# Designing a minibinder for GroES

The target was the bacterial co-chaperonin GroES.

Target sequence: MGEVNIAPLGDRIIVKPIEREVMKSGIIIPDTAKEKPMEGEVVAAGPGKLGEKGERAPMDVKKGDKVLYGKYSGTEVKINDKNYLIMHQDDVLGIIK

Starting minibinder: SPPRPGESAQERANRLRNMRRTREDIRLIERVIRSLRRGLVNGDPRETRAKIRELRAERRFNIALLRHLMA

The two are predicted to dock like this:
Amino acid sequence: MGEVNIAPLGDRIIVKPIEREVMKSGIIIPDTAKEKPMEGEVVAAGPGKLGEKGERAPMDVKKGDKVLYGKYSGTEVKINDKNYLIMHQDDVLGIIK
Amino acid sequence: SPPRPGESAQERANRLRNMRRTREDIRLIERVIRSLRRGLVNGDPRETRAKIRELRAERRFNIALLRHLMA
């Protein structure tokens, strides 16, 4: 029951946010010019960005990846009473190994 | 698009950026559909029509997303 059965379109991914306290990282005063970084797990990935000739660019981000993204990136959605984010893969700041 | 009640400046900037990207996606899909229609004479029309149907569905999703972002 925990699996997401919605396939995002284009280069979009569906991310399950991972709640994480940032106090251990030493962030005390937020940078007013930057979004707070967030961590999440990719639960679905689209087929890739559409090109001018109808081709699809390969995705760099895949299901199961842990990703770092900006707090305000993407659009909130609720799937099976759980909160997720839909964002483009280029909203991802990094893939956590 | 005007600020939403309680929306921070950063939240608004992100929403506006997502609106721009969504509009760009819609325009790209429309261009690709036009290109595919111009090629129907020389290809398998059934495959080309199926691709156009897929792109039209993707366009409908992006329009709905744009409306959500604008609301």

Every structure and binding effect described here is a computer prediction, and none was measured.

## Around the target's Glu52 and Arg56

The first variant combined two binder substitutions, Arg31 to Leu in the first helix and Glu58 to Ile in the second. Arg31 had formed a salt bridge with the target's Glu52, while Glu58 paired with its Arg56 and rested against Leu9. Modelled with the target, the variant seemed a far weaker binder. No reliable binding arrangement emerged. Both charge pairs were necessarily gone, but the blame could not be divided between them.

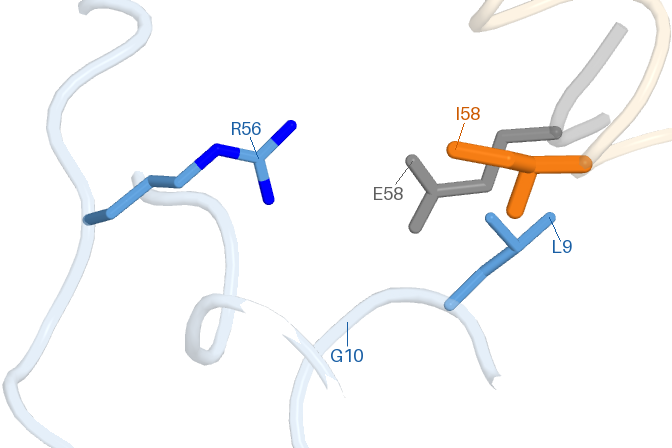
Glu58 to Ile near the target's Leu9, Gly10 and Arg56, with the old side chain in gray, the new one in orange and target residues in blue. Each close-up shows one of several predicted models, with close polar atoms joined by dashes; only those that persist from model to model count as bonds in the text.

Leu28 to Arg changed a first-helix residue that lay against the target's Leu50 and Glu52. Compared with the starting design, its predicted binding was worse. The arginine kept the Leu50 contact and paired with Glu52, but it also approached the target's Lys49, where repulsion may have outweighed the gain.

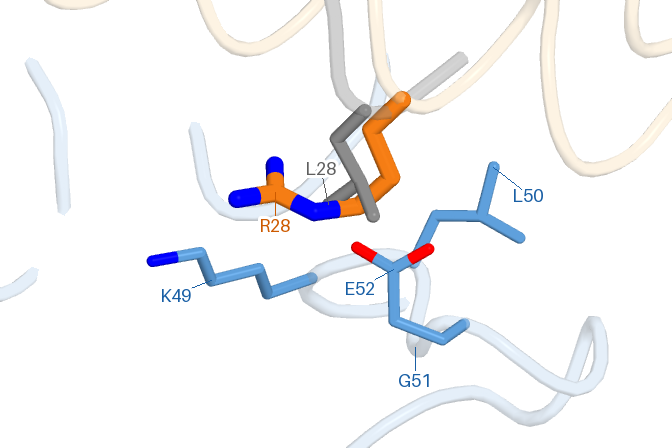
Leu28 to Arg beside the target's Lys49, Leu50 and Glu52.

## The Tyr72 loop and neighboring strands

Asn14 to Arg replaced a first-helix residue that touched the target's Tyr72 and hydrogen-bonded to its backbone. Predicted recognition of the target was about the same. Arginine contacted Tyr72 and Ser73 and bonded to the Gly74 backbone instead, apparently an even trade. The starting design remained the best design so far.

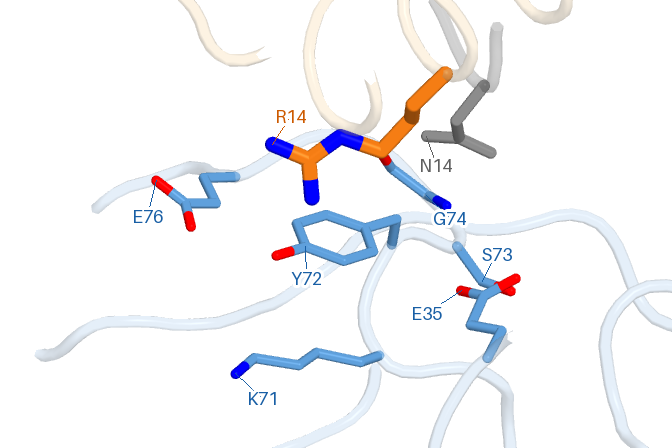
Asn14 to Arg along the target's Tyr72, Ser73 and Gly74.

In the second helix, Leu65 only grazed the target's Arg12 and Thr75. Leu65 to Ile was a likely improvement and was carried forward. Isoleucine, which branches closer to the backbone, settled against the target's Ile86, plausibly a better hydrophobic fit. Elsewhere, the binder's Thr22 gained a hydrogen bond to Arg12 and its Ile29 reached Leu50, although its Asp25 came near the target's similarly charged Asp11.

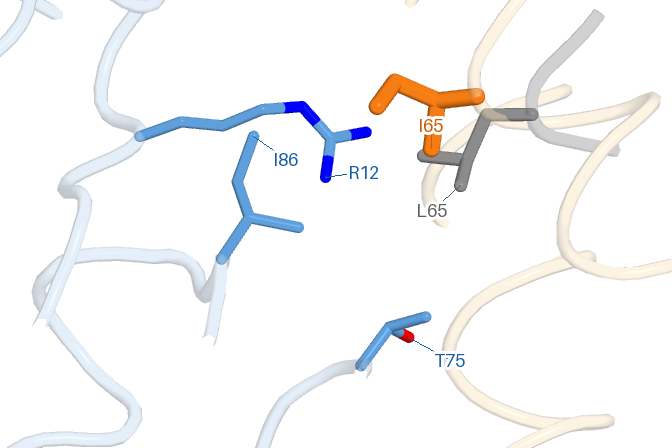
Leu65 to Ile among the target's Arg12, Thr75 and Ile86.

## The middle of the two helices

Glu58 to Trp removed a residue that now hydrogen-bonded to the target's Gly10 backbone, besides contacting Leu9 and pairing with Arg56. Checked in silico, it looked like a major downgrade. The model could not place the binder with any certainty. Both variants lacking Glu58 had now ended this way, suggesting that the site needed its carboxylate.

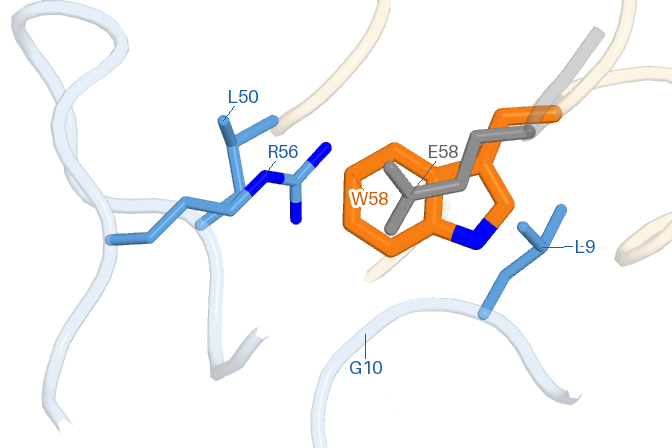
Glu58 to Trp near the target's Leu9, Gly10, Leu50 and Arg56.

Arg21 to Phe altered a first-helix residue that leaned on and hydrogen-bonded to the target's His88 and formed salt bridges with Asp90 and Asp91. In silico, affinity declined relative to the best design so far. The ring hardly reached His88, and two other links disappeared, from the binder's Asp25 to Arg12 and from its Glu58 to Gly10. A hydrophobic ring probably suited this polar patch poorly.

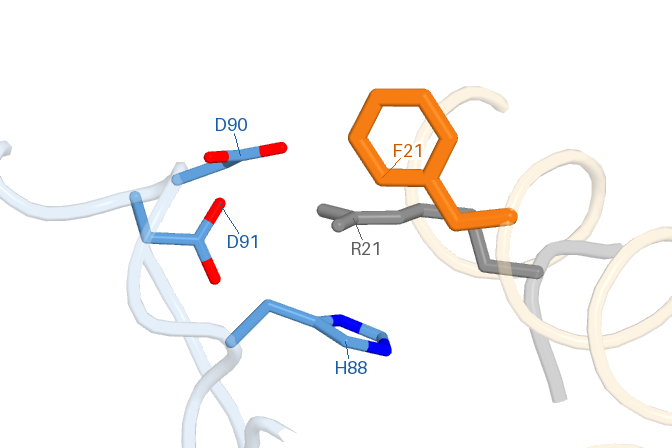
Arg21 to Phe facing the target's His88, Asp90 and Asp91.

Leu55 to Pro changed a second-helix residue nestled against the target's Leu50. The modelled variant was seemingly a weaker binder. Proline made little contact with Leu50, the binder's Leu28 lost touch with it, and Glu58 lost its bond to Gly10. A new salt bridge from the binder's Glu54 to Arg56 did not compensate. Proline lacks a backbone NH, so it may also have strained the helix.

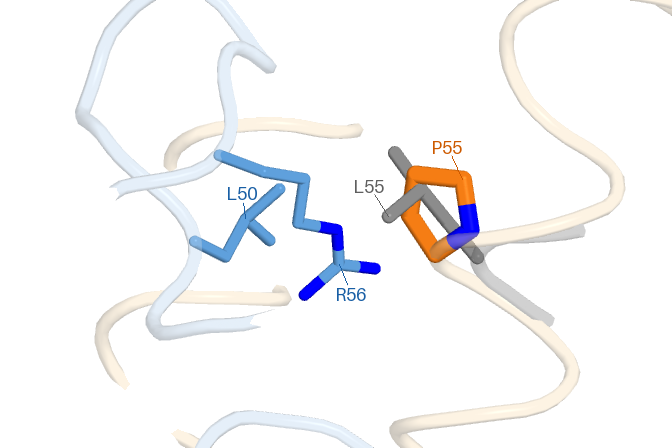
Leu55 to Pro beside the target's Leu50 and Arg56.

Asn62 to Glu replaced a second-helix residue that hydrogen-bonded to the target's Arg12. Against the best design so far, predicted binding was judged equivalent. The hydrogen bond became a salt bridge, so either polar partner seemed to satisfy Arg12. Asn62 stayed.

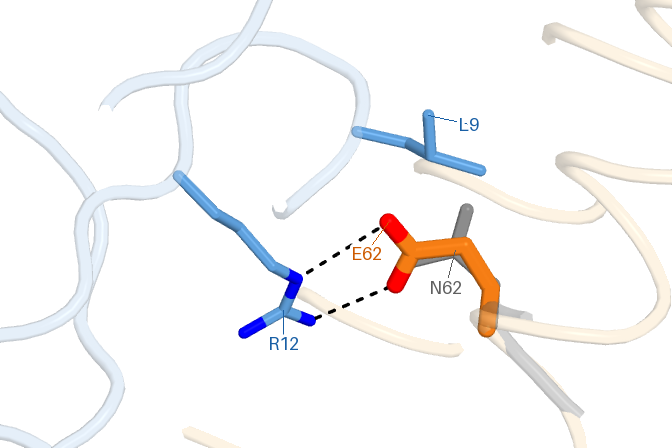
Asn62 to Glu near the target's Leu9 and Arg12.

Phe61 to Asn took away a second-helix ring that spanned the target's Pro8, Leu9, Arg12 and Ile86. Predicted recognition was poorer. Asparagine reached only Leu9, and the binder's Ile29 slipped off Leu50. The small polar side chain presumably could not cover this largely hydrophobic surface.

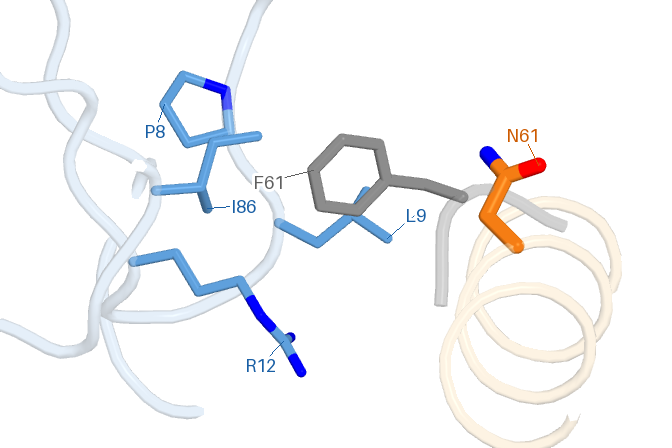
Phe61 to Asn against the target's Pro8, Leu9, Arg12 and Ile86.

## The start of the first helix

The binder's Gln10 rested on the target's Tyr72. Gln10 to Trp was likely a wash, and it was not kept. Tryptophan retained that contact and spread onto the target's Ala33, Lys34 and Glu35, but covering more of this edge brought no predicted benefit.

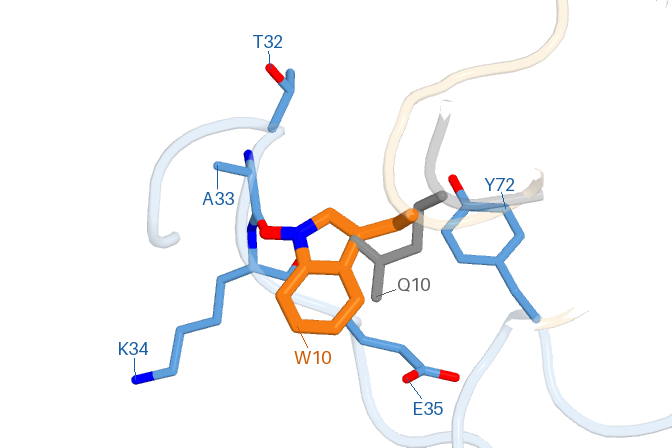
Gln10 to Trp beside the target's Ala33, Lys34, Glu35 and Tyr72.

Gln10 to Lys replaced the same Tyr72 neighbor. Checked in silico, it looked like an upgrade, and it joined Ile65 in the best design so far. Lysine simply lay against Tyr72 as glutamine had, so the contacts did not explain the gain.

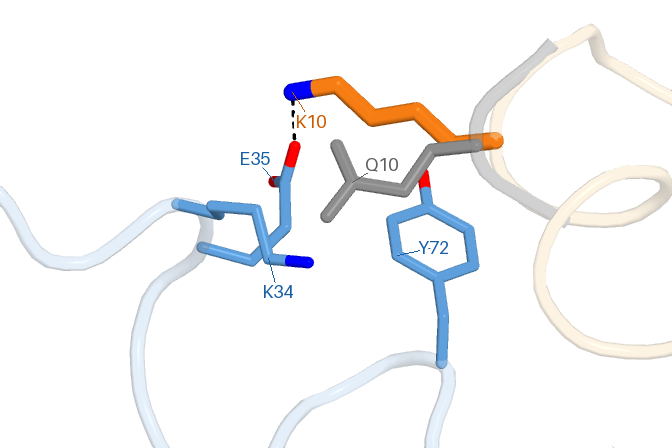
Gln10 to Lys near the target's Lys34, Glu35 and Tyr72.

## The Leu50, Leu9 and His88 patches

Ile29 to Gln and Phe61 to Tyr came together. In the binder's first helix, Ile29 had touched the target's Leu50, while Phe61 covered Pro8, Leu9, Arg12 and Ile86. Computed affinity fell far below that of the best design so far. Glutamine only brushed Leu50, and tyrosine kept Leu9 alone. The binder's Glu54 gained a salt bridge to Arg56, but its Asp25, His68 and Leu69 lost contacts with His88, Glu76 and Thr75, respectively. Added polarity at two hydrophobic sites may have unseated the helices, though neither substitution was tested alone.

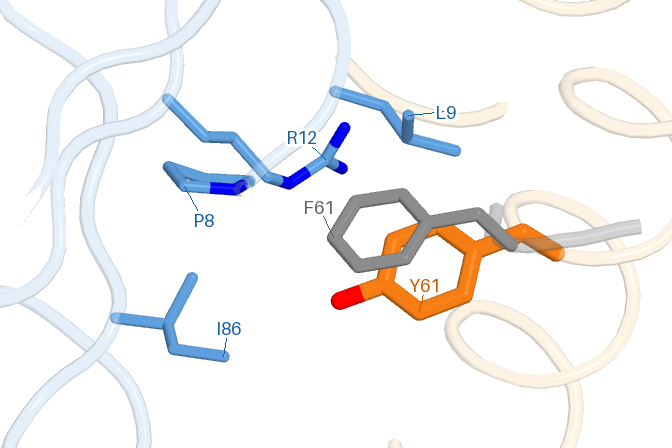
Phe61 to Tyr against the target's Pro8, Leu9, Arg12 and Ile86.

Leu28 to Glu put an acid at the binder position touching the target's Leu50 and Glu52. In the modelled complex, it appeared to bind more weakly. Glutamate paired with the target's Lys49 but gave up Leu28's packing. The binder's Arg31 lost its bridge to Glu52, while its His68 gained a hydrogen bond to Thr75. With Lys49 and Glu52 both close, either charge at position 28 may have met a repelling neighbor.

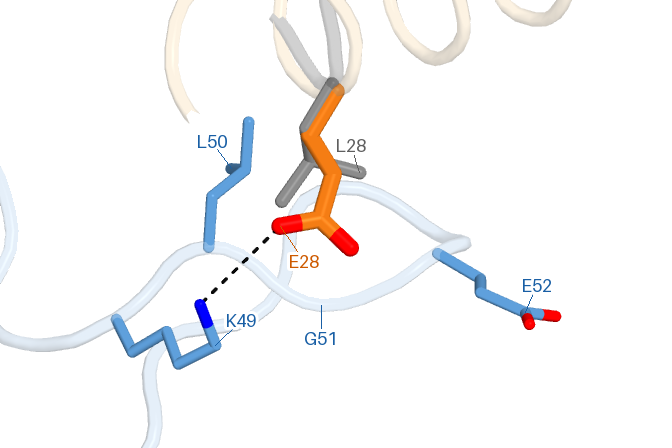
Leu28 to Glu beside the target's Lys49, Leu50 and Glu52.

Leu28 to His and Ile29 to Val changed two binder residues that both touched the target's Leu50, with Leu28 also reaching Glu52. Set against the best design so far, predicted binding was judged better, and both were kept. Histidine lay against Leu50 and hydrogen-bonded to its backbone, while valine preserved the hydrophobic contact. The binder's Glu54 paired with Arg56, and its Arg31 let go of Glu52. A mostly neutral ring able to pack and hydrogen-bond plausibly suited this loop, but the credit belonged to the pair.

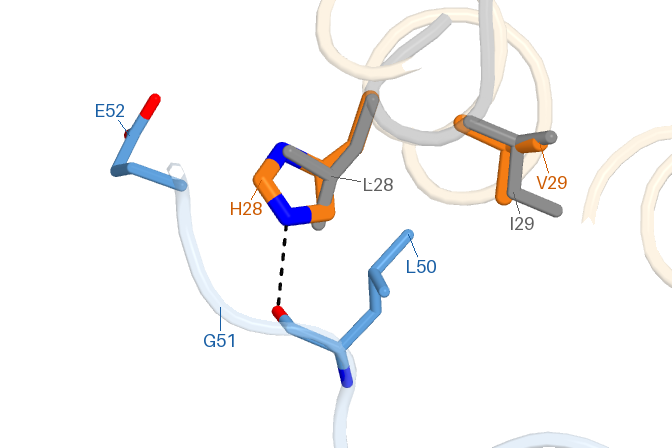
Leu28 to His and Ile29 to Val beside the target's Leu50, Gly51 and Glu52.

Arg21 to Glu reversed the charge of the binder residue that touched the target's His88 and paired with Asp90 and Asp91. Predicted recognition was essentially intact, though Arg21 was retained. Glutamate lost those contacts and sat near the negative Asp91, which left the outcome hard to explain. Taken with the phenylalanine variant, it suggested that polarity mattered more here than the salt bridges.

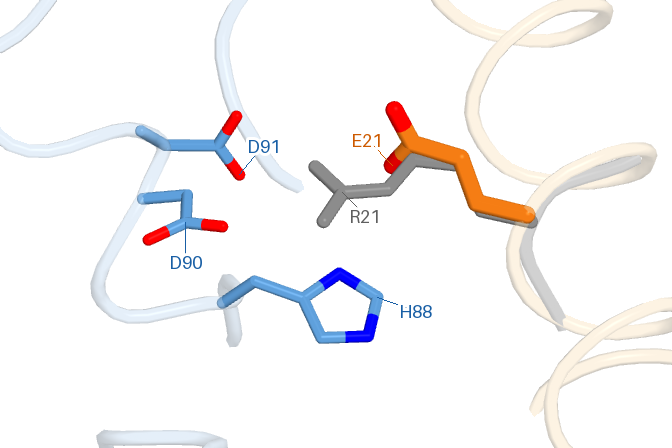
Arg21 to Glu facing the target's His88, Asp90 and Asp91.

Phe61 to Pro replaced the binder ring that now covered the target's Pro8, Leu9 and Arg12. It was likely a severe setback. Proline touched only Leu9, and the binder's Val29, Ile65 and His68 lost their contacts with Leu50, Ile86 and Glu76, respectively. Losing the ring and disturbing the helix probably both contributed.

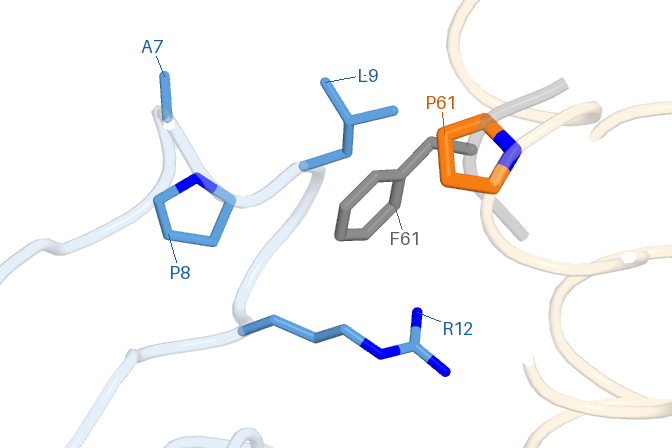
Phe61 to Pro near the target's Pro8, Leu9 and Arg12.

## The whole interface

The best design overall carried Gln10 to Lys, Leu28 to His, Ile29 to Val and Leu65 to Ile. It was predicted to bind far better than the starting design, with a confidently modelled interface in which Lys10 also hydrogen-bonded to the target's Lys34 backbone.

Final minibinder: SPPRPGESAKERANRLRNMRRTREDIRHVERVIRSLRRGLVNGDPRETRAKIRELRAERRFNIAILRHLMA

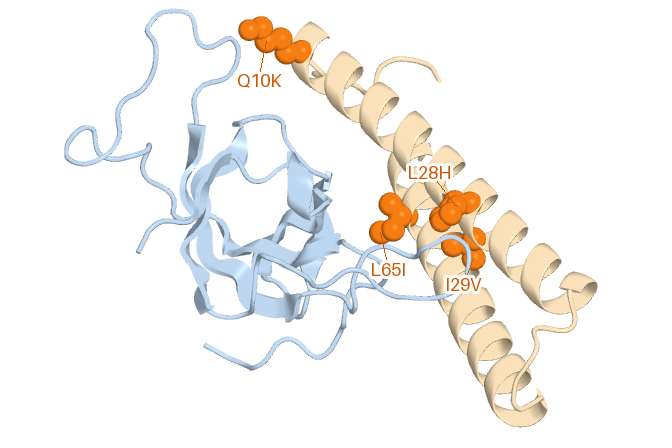
The final complex, with the target in pale blue, the binder in pale orange and the side chains that differ from the start as orange spheres.

The predictions favored an interface carried largely by the binder's second helix: glutamate at 58 for the target's Arg56, phenylalanine at 61 over Pro8, Leu9 and Arg12, isoleucine at 65 against Ile86, and leucine at 55 against Leu50. In the first helix, they favored histidine at 28 together with valine at 29 around Leu50, and lysine at 10 beside Tyr72. Binder positions 14, 21 and 62 each accepted another polar side chain without gaining from it.

The models argued against replacing Glu58 or Phe61, putting proline in the second helix, placing either charge at 28, or setting a hydrophobic ring at 21. Extra salt bridges or a wider footprint did not by themselves improve predicted binding.